The target is a carboxypeptidase regulatory-like domain-containing protein from Planctomycetia.

Target sequence: MRINICRLSKSWNLLACGLVLASLTLAGCGGGETGPKMHTVNGTVTFDGTPVEKGRIQFRSIDGGKAYSSEIVEGKYSLEAEAGEVKVEIVASRNIPGKFDNSNPDEEPQPIGEMYIPAKYNTKSELTATIKESGDNSIPFDLKS

Starting minibinder: MDPEFRRLADELKRLLAGGPKSRATVRRMFELLQEMRAIIRRTESPRVKAEQESIYNILLFTYYRDFLPYHFQFSEQ

Computed backbone of the complex, before any changes:
């Protein structure tokens, strides 16, 4: 009689039922390295109607503990983030025409760049966005001077 | 969290917190960020990886706010 009720426990790696493979992954707390659920977020970034050529965008969770970031290239960004409310911060740089750094004599003169996105979109940002748990997360940012 | 990642992050925090920065100091910040990124790439635990990415992104953005023009120069070399 010690028989075969226990056979199924032997055929299981744990006592969880096989039909619940998804719940086994959920119940595998000791080895459950599934990580947080991530969603693709992408969009465009313009400043006064002009695409931001080179920059960086950051989404920071409202509690400030999590941050998701991507380069901005030719006015576009794409990143992975958890769903929820985020604070958005954007910086960008462009070369100052005719300005060069030649302080290193072993190198060719380097263009001097400037940060041109106003503080109201980075250090003093009040930009927010909502990253949805389902559906499209295409979020454009049209910044004004 | 990888102990090496934490050590690099702490050094970067110290460099970011100080006064005016030389070009050499900013290049060191760029190098620290590259090393931290490499650790993230080889981190297998998704939970640890996500934790490290959040720290990395916060520090990277702080660095970017002041030094993005230098960053582009360094990354193009």
């Amino acid at each position: 009689m010690r028989i075969n009720i226990c056979r199924l426990s032997k055929s299981w790696n744990l006592l969880a039922c096989g039909l619940v493979l998804a719940s086994l992954t959920l119940a595998g707390c000791g080895g459950g390295e599934t990580g947080p659920k991530m969603h693709t977020v992408n969009g465009t970034v313009t400043f006064d109607g002009t695409p931001v050529e080179k920059g960086r965008i950051q989404f920071r969770s409202i509690d400030g503990g999590k941050a998701y970031s991507s380069e901005i290239v030719e006015g576009k960004y794409s990143l992975e983030a958890e769903a929820g409310e985020v604070k958005v911060e954007i910086v960008a740089s462009r070369n100052i025409p005719g300005k060069f750094d030649n302080s290193n004599p072993d190198e060719e003169p380097q263009p001097i760049g400037e940060m041109y996105i106003p503080a109201k979109y980075n250090t003093k940002s009040e930009l927010t966005a909502t990253i949805k748990e389902s559906g499209d997360n295409s979020i454009p940012f049209d910044l004004k001077s | 969290m990888d102990p090496e990642f934490r050590r690099l992050a702490d050094e970067l925090k110290r460099l970011l917190a100080g006064g005016p920065k030389s070009r050499a100091t900013v290049r060191r910040m760029f190098e620290l960020l590259q090393e931290m990124r490499a650790i993230i790439r080889r981190t297998e635990s998704p939970r640890v990886k996500a934790e490290q990415e959040s720290i990395y992104n916060i520090l990277l953005f702080t660095y970017y706010r002041d030094f993005l023009p230098y960053h582009f120069q360094f990354s193009e070399q």

All structures and outcomes here are computed predictions, and none has been tested at the bench.

In the I58->R variant, the binder's predicted hold on the target is about the same as the starting design's. Binder I58, in helix 3, rests against target R60 and A67. Arginine keeps those contacts, and both it and binder S54 gain a hydrogen bond to the backbone of target G65. However, it also puts a positive charge beside target R60, which may cancel the gain. The starting design remains the current lead.

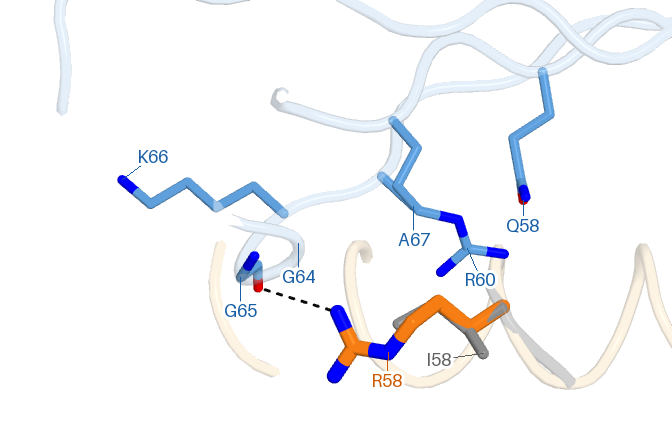
I58->R near target R60, G65 and A67, with the old side chain in gray, the new one in orange and target residues in blue. Only one of the repeated predictions is pictured each time, with dashes for its possible hydrogen bonds; a bond that most other predictions lack is treated as absent in the text.

With S54->K in place, predicted binding is far weaker than for the current lead. Binder S54, in helix 3, sits against target K66 and hydrogen-bonds to the backbone of target A67. The lysine candidate cannot be placed reliably on the target, so there are no new contacts to read. A plausible explanation is that a long, positive side chain fits poorly where the helix approaches the target's backbone and K66. Serine stays.

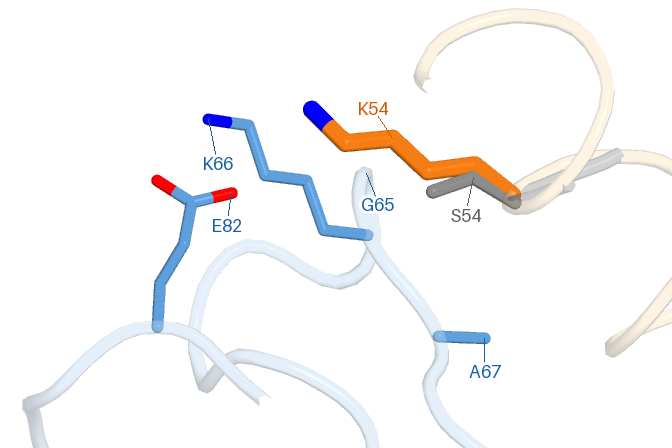
S54->K, with the variant overlaid on the earlier design's pose, beside target G65, K66, A67 and E82.

If the binder undergoes A50->Q, its complex with the target is expected to form more readily. Alanine at this helix 3 position lies against target P36, whereas glutamine just grazes target M38 and Y68. Elsewhere, binder Y64 gains a hydrogen bond to target E71, and binder R23 loses its salt bridge to target E107. These mixed shifts do not clearly explain the improvement. This candidate becomes the current lead.

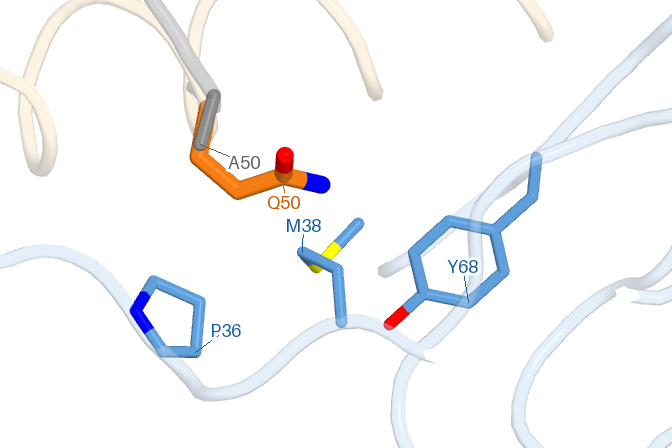
A50->Q with target P36, M38 and Y68.

The predicted effect of Q50->F on affinity is detrimental. Phenylalanine trades glutamine's light contacts for packing against target P36 and K66, but binder S54, a helical turn away, loses its hydrogen bond to the backbone of target A67. The rigid ring may be gaining its own contacts at its neighbor's expense, so it pays to look beyond the changed residue. Q50 is kept.

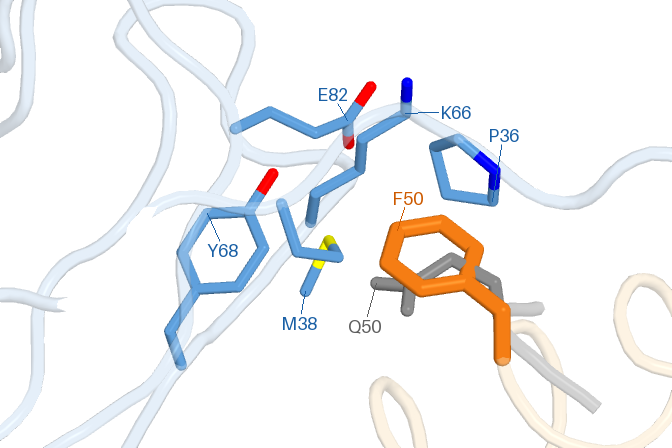
Q50->F among target P36, M38, K66, Y68 and E82.

S54->Y, applied to the current lead, is predicted to yield a looser binder. Tyrosine lies against target G65, K66 and A67 but lacks serine's hydrogen bond to the A67 backbone. Binder R23 regains its salt bridge with target E107, and binder N57 switches from packing against target S69 to hydrogen-bonding with it. Apparently none of that makes up for losing a small side chain that can bond to the backbone at close range. The change is dropped.

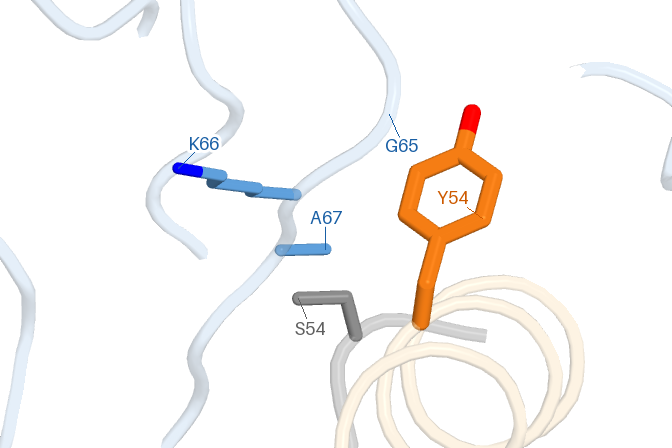
S54->Y beside target G65, K66 and A67.

F61->W strongly disfavors binding in the prediction. Binder F61, in helix 3, nestles against target R56, Q58, E89, I90 and V91, a strand surface where the carbon portions of polar side chains can help cradle a ring. With tryptophan, no dependable binding arrangement emerges. The likely reading is that this spot accommodates a phenyl ring but not the larger indole, even though both are aromatic. F61 stays.

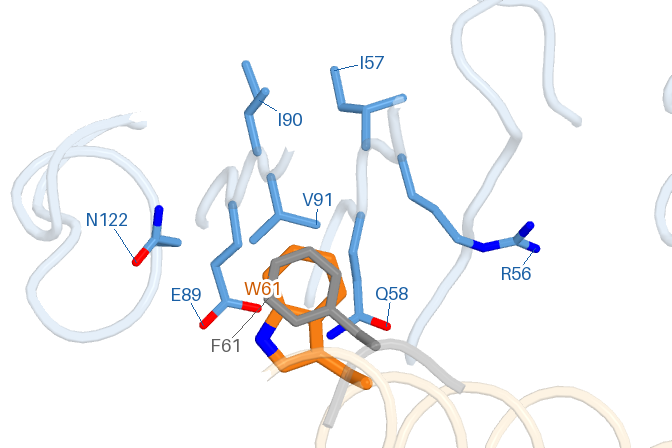
F61->W with target R56, Q58, E89, I90 and V91.

In the N57->W variant, the binder's modelled grip on the target is weaker. Binder N57, in helix 3, touches target A67 and S69 and hydrogen-bonds to the A67 backbone. Tryptophan keeps the touching but loses the bond. An exposed strand backbone offers polar groups that an amide can pair with, and extra bulk seems a poor substitute. The current lead keeps N57.

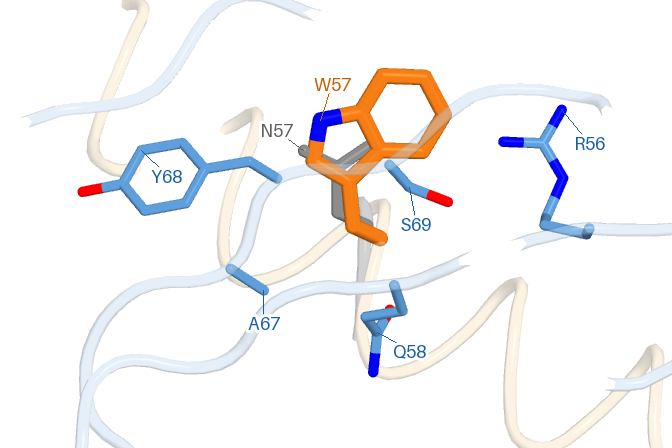
N57->W alongside target A67, Y68 and S69.

With Y64->E in place, computed binding is far stronger than for the current lead. Binder Y64, in helix 3, leans on target R56 and hydrogen-bonds to target R56 and E71. Glutamate still lies against R56 and now forms a salt bridge with it.

The binder also shifts on the target. Its I58 backbone gains a hydrogen bond to target Q58, its R65 reaches target N122, and its P69 meets target E114. Meanwhile, binder L68 leaves target A92 and S93, and binder F72 leaves target K54. Pairing an acid with the arginine probably drives the gain, though the repositioning may contribute. A50->Q/Y64->E is now the current lead.

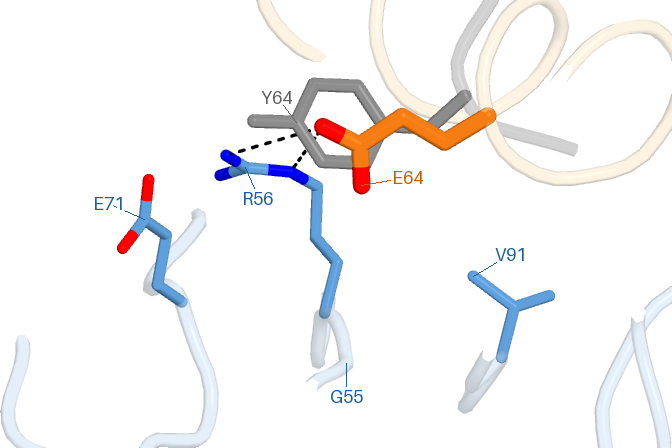
Y64->E with target R56, E71 and V91.

If the binder takes on S54->E, the complex is expected to form far less readily. Serine's contacts with target K66 and A67 vanish, and glutamate finds no lasting partner. The binder shifts, gaining a salt bridge from its R65 to target E89 and contacts from its F72 to target I112 and G113. But binder P46 parts from target E33, and the hydrogen bonds from binder Q50 to target E82 and from binder N57 to the target A67 backbone are lost.

Positive, aromatic and negative replacements all fare worse than serine, which suggests that size and hydrogen-bond geometry matter more here than charge. The change is not kept.

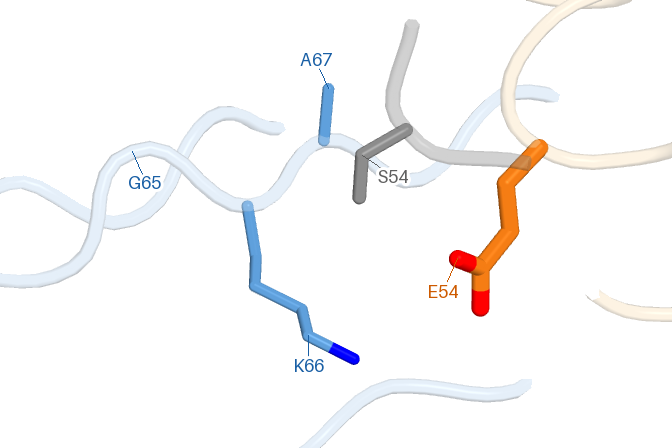
S54->E near target G65, K66 and A67.

The expected effect of E64->H on affinity is strongly detrimental. Histidine still touches target R56 and hydrogen-bonds to it, but the salt bridge is gone. The binder moves, bringing its L68 against target V91, A92 and S93, while its I58 backbone loses the bond to target Q58 and its R65 leaves target V91 and N122. Both tyrosine and the mostly neutral histidine can hydrogen-bond to R56, so glutamate's advantage most likely comes from its charge. E64 stays.

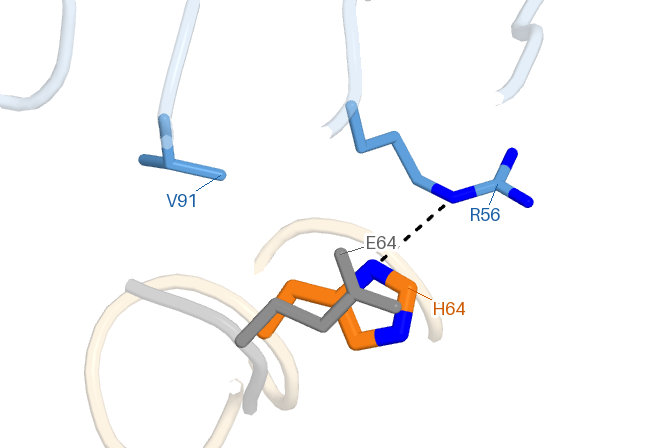
E64->H beside target R56 and V91.

R23->S yields a binder predicted to be roughly equivalent to the current lead. Binder R23, in helix 2, forms a salt bridge with target D101 at this stage, while serine only brushes that residue. The pose shifts, with binder Y70 meeting target M115 and binder P46 leaving target E33. This salt bridge appears dispensable, perhaps because water competes well for charges on a target loop. With no clear gain, R23 is retained.

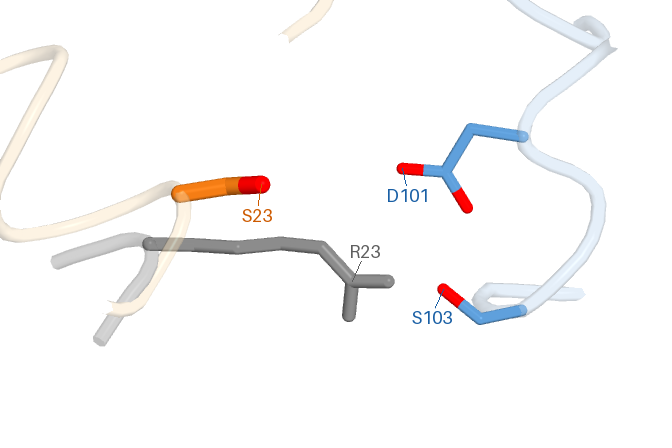
R23->S with target D101 and S103.

R65->D is computed to disfavor binding heavily. Binder R65, in helix 3, lies along target V91, N122 and T123, whereas the aspartate candidate has no trustworthy placement. Aspartate is probably too short to reproduce that packing, and its charge may be unwelcome near target E89. This single replacement cannot separate length from charge. The current lead keeps R65.

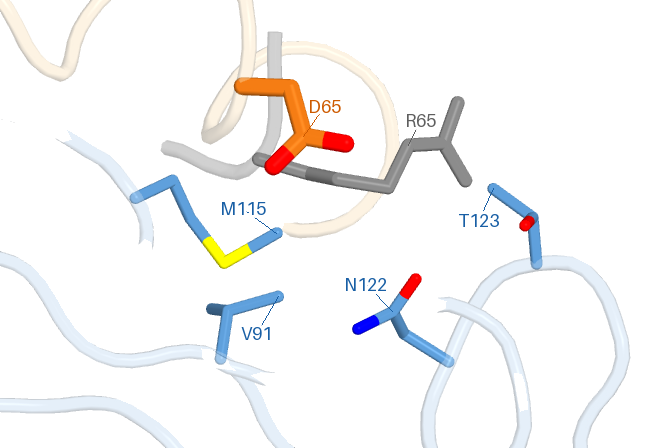
R65->D, with the variant overlaid on the earlier design's pose, near target V91, M115, N122 and T123.

In the H71->D variant, the predicted hold on the target is essentially unchanged. Binder position 71 is in the loop after helix 3, and neither histidine nor aspartate makes a persistent contact there. Binder Q73 loses its contact with target I112, at no evident cost. The change is not carried forward.

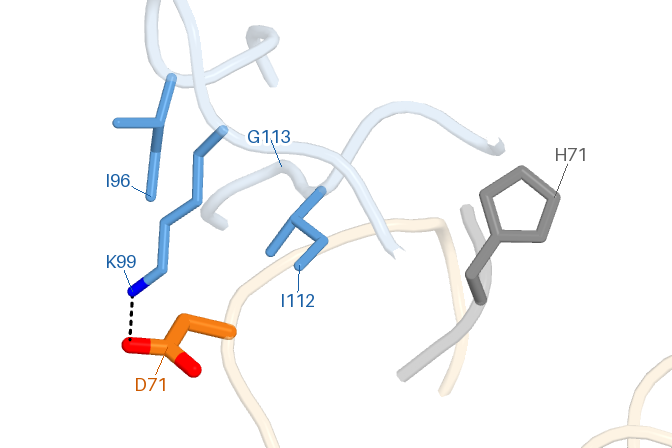
H71->D, with the old binder overlaid on the new pose, near target I96, K99, I112 and G113.

With E53->Y in place, modelled binding is about the same as for the current lead. Although binder position 53 is in helix 3, both side chains only skim target A67, so the ring seems to have little to pack against. Binder Q50 loses its hydrogen bond to target E82 without a clear penalty, a reason not to give that bond too much credit. E53 stays.

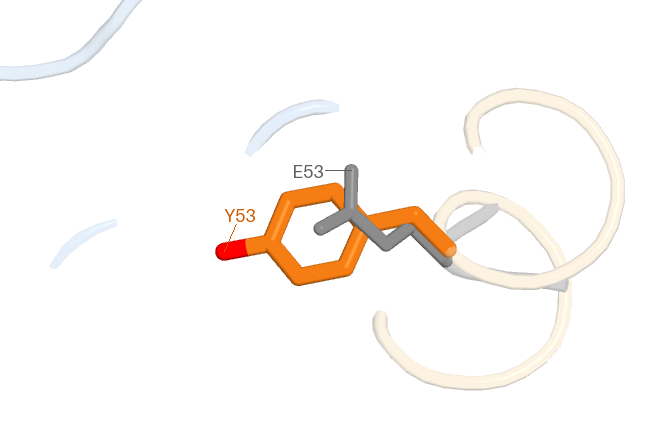
E53->Y on the binder, with no target residue close enough to be drawn.

If the binder undergoes F72->P, the complex is predicted to form more readily. In the current lead, this loop phenylalanine has no stable partner on the target. Proline settles against target P111, although binder Q73 loses touch with target I112. The new contact may explain the gain, and proline's restricted backbone could also make the loop less costly to order on binding. A50->Q/Y64->E/F72->P becomes the current lead.

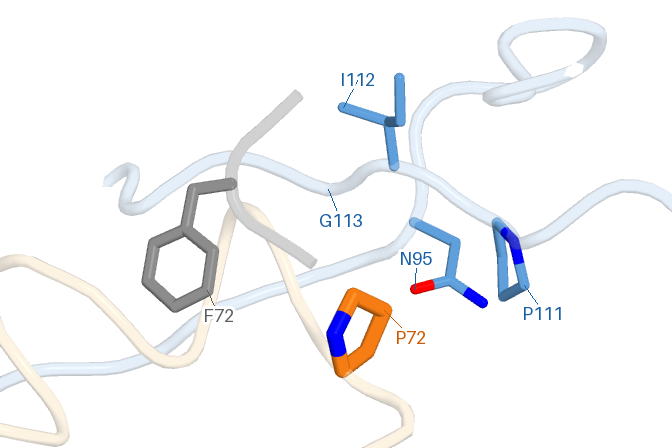
F72->P, with the old binder overlaid on the new pose, beside target N95, P111, I112 and G113.

For R47->N, no appreciable effect on affinity is expected. Binder R47, near the start of helix 3, does not consistently touch the target. Asparagine contacts and hydrogen-bonds to target E33, and binder P46 gains contact with target G35. This glycine-rich stretch of the target is probably flexible, which could be why the added contacts count for little. The current lead is unchanged.

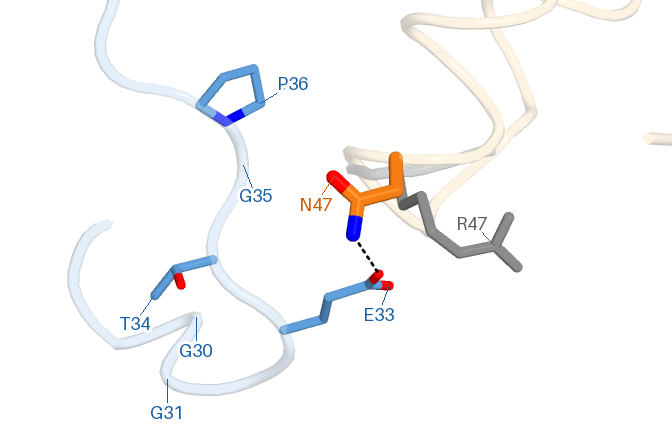
R47->N with target E33, T34, G35 and P36.

L60->V, applied to the current lead, yields a looser binder in the prediction. Both side chains at this helix 3 position contact target R56. Binder N57 gains packing with target Y68 and a hydrogen bond to target S69, while binder S54 loses contact with target K66. The contacts alone do not settle the cause, but valine is shorter and less favorable in helices than leucine, and either could matter. L60 is kept.

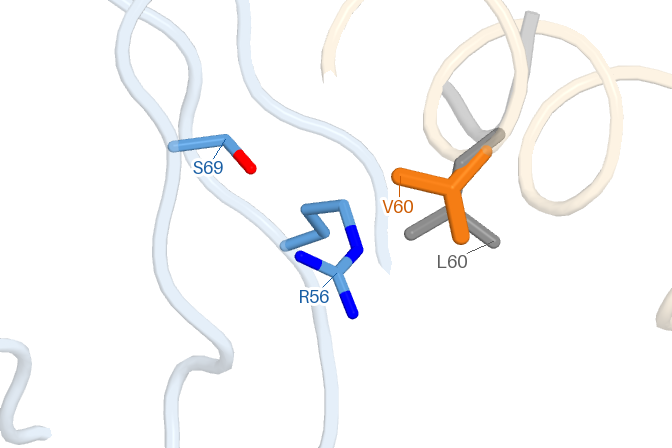
L60->V beside target R56 and S69.

The best candidate overall is A50->Q/Y64->E/F72->P, which has a confidently modelled interface and is predicted to bind far better than the starting design.

Final sequence: MDPEFRRLADELKRLLAGGPKSRATVRRMFELLQEMRAIIRRTESPRVKQEQESIYNILLFTYERDFLPYHPQFSEQ

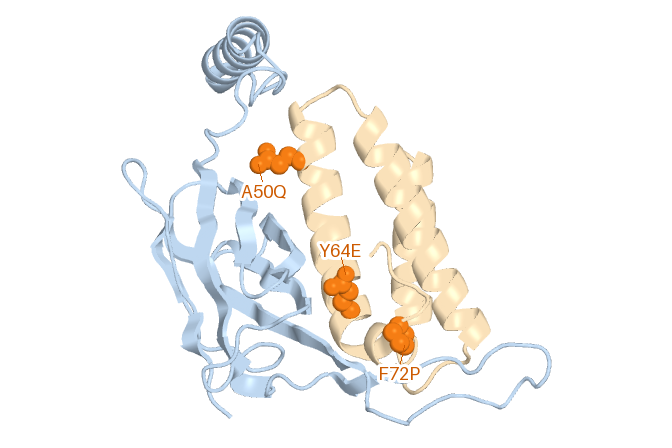
The whole final complex, with the target in pale blue, the binder in pale orange and the side chains that differ from the start as orange spheres.

For this target, the predictions favor a binder that lays helix 3 across the target's strands. The strongest preferences are for serine at binder position 54 to bond with the target A67 backbone, phenylalanine at 61 to fill the patch around target Q58 and V91, glutamate at 64 to pair with target R56, and arginine at 65 to reach target N122 and T123.

Around that core, they favor asparagine at binder position 57 for its backbone hydrogen bond, leucine at 60 against target R56, glutamine over alanine or phenylalanine at 50, and proline at 72 against target P111. Binder positions 23, 47, 53, 58 and 71 each tolerate the one replacement tried, without a clear benefit.

The changes they disfavor on the binder are larger side chains at 54 whatever their charge, tryptophan at 57 or 61, valine at 60, a neutral residue at 64 and aspartate at 65. In particular, avoid adding bulk that costs a hydrogen bond to the target A67 backbone, since every candidate that loses one is predicted to bind more weakly.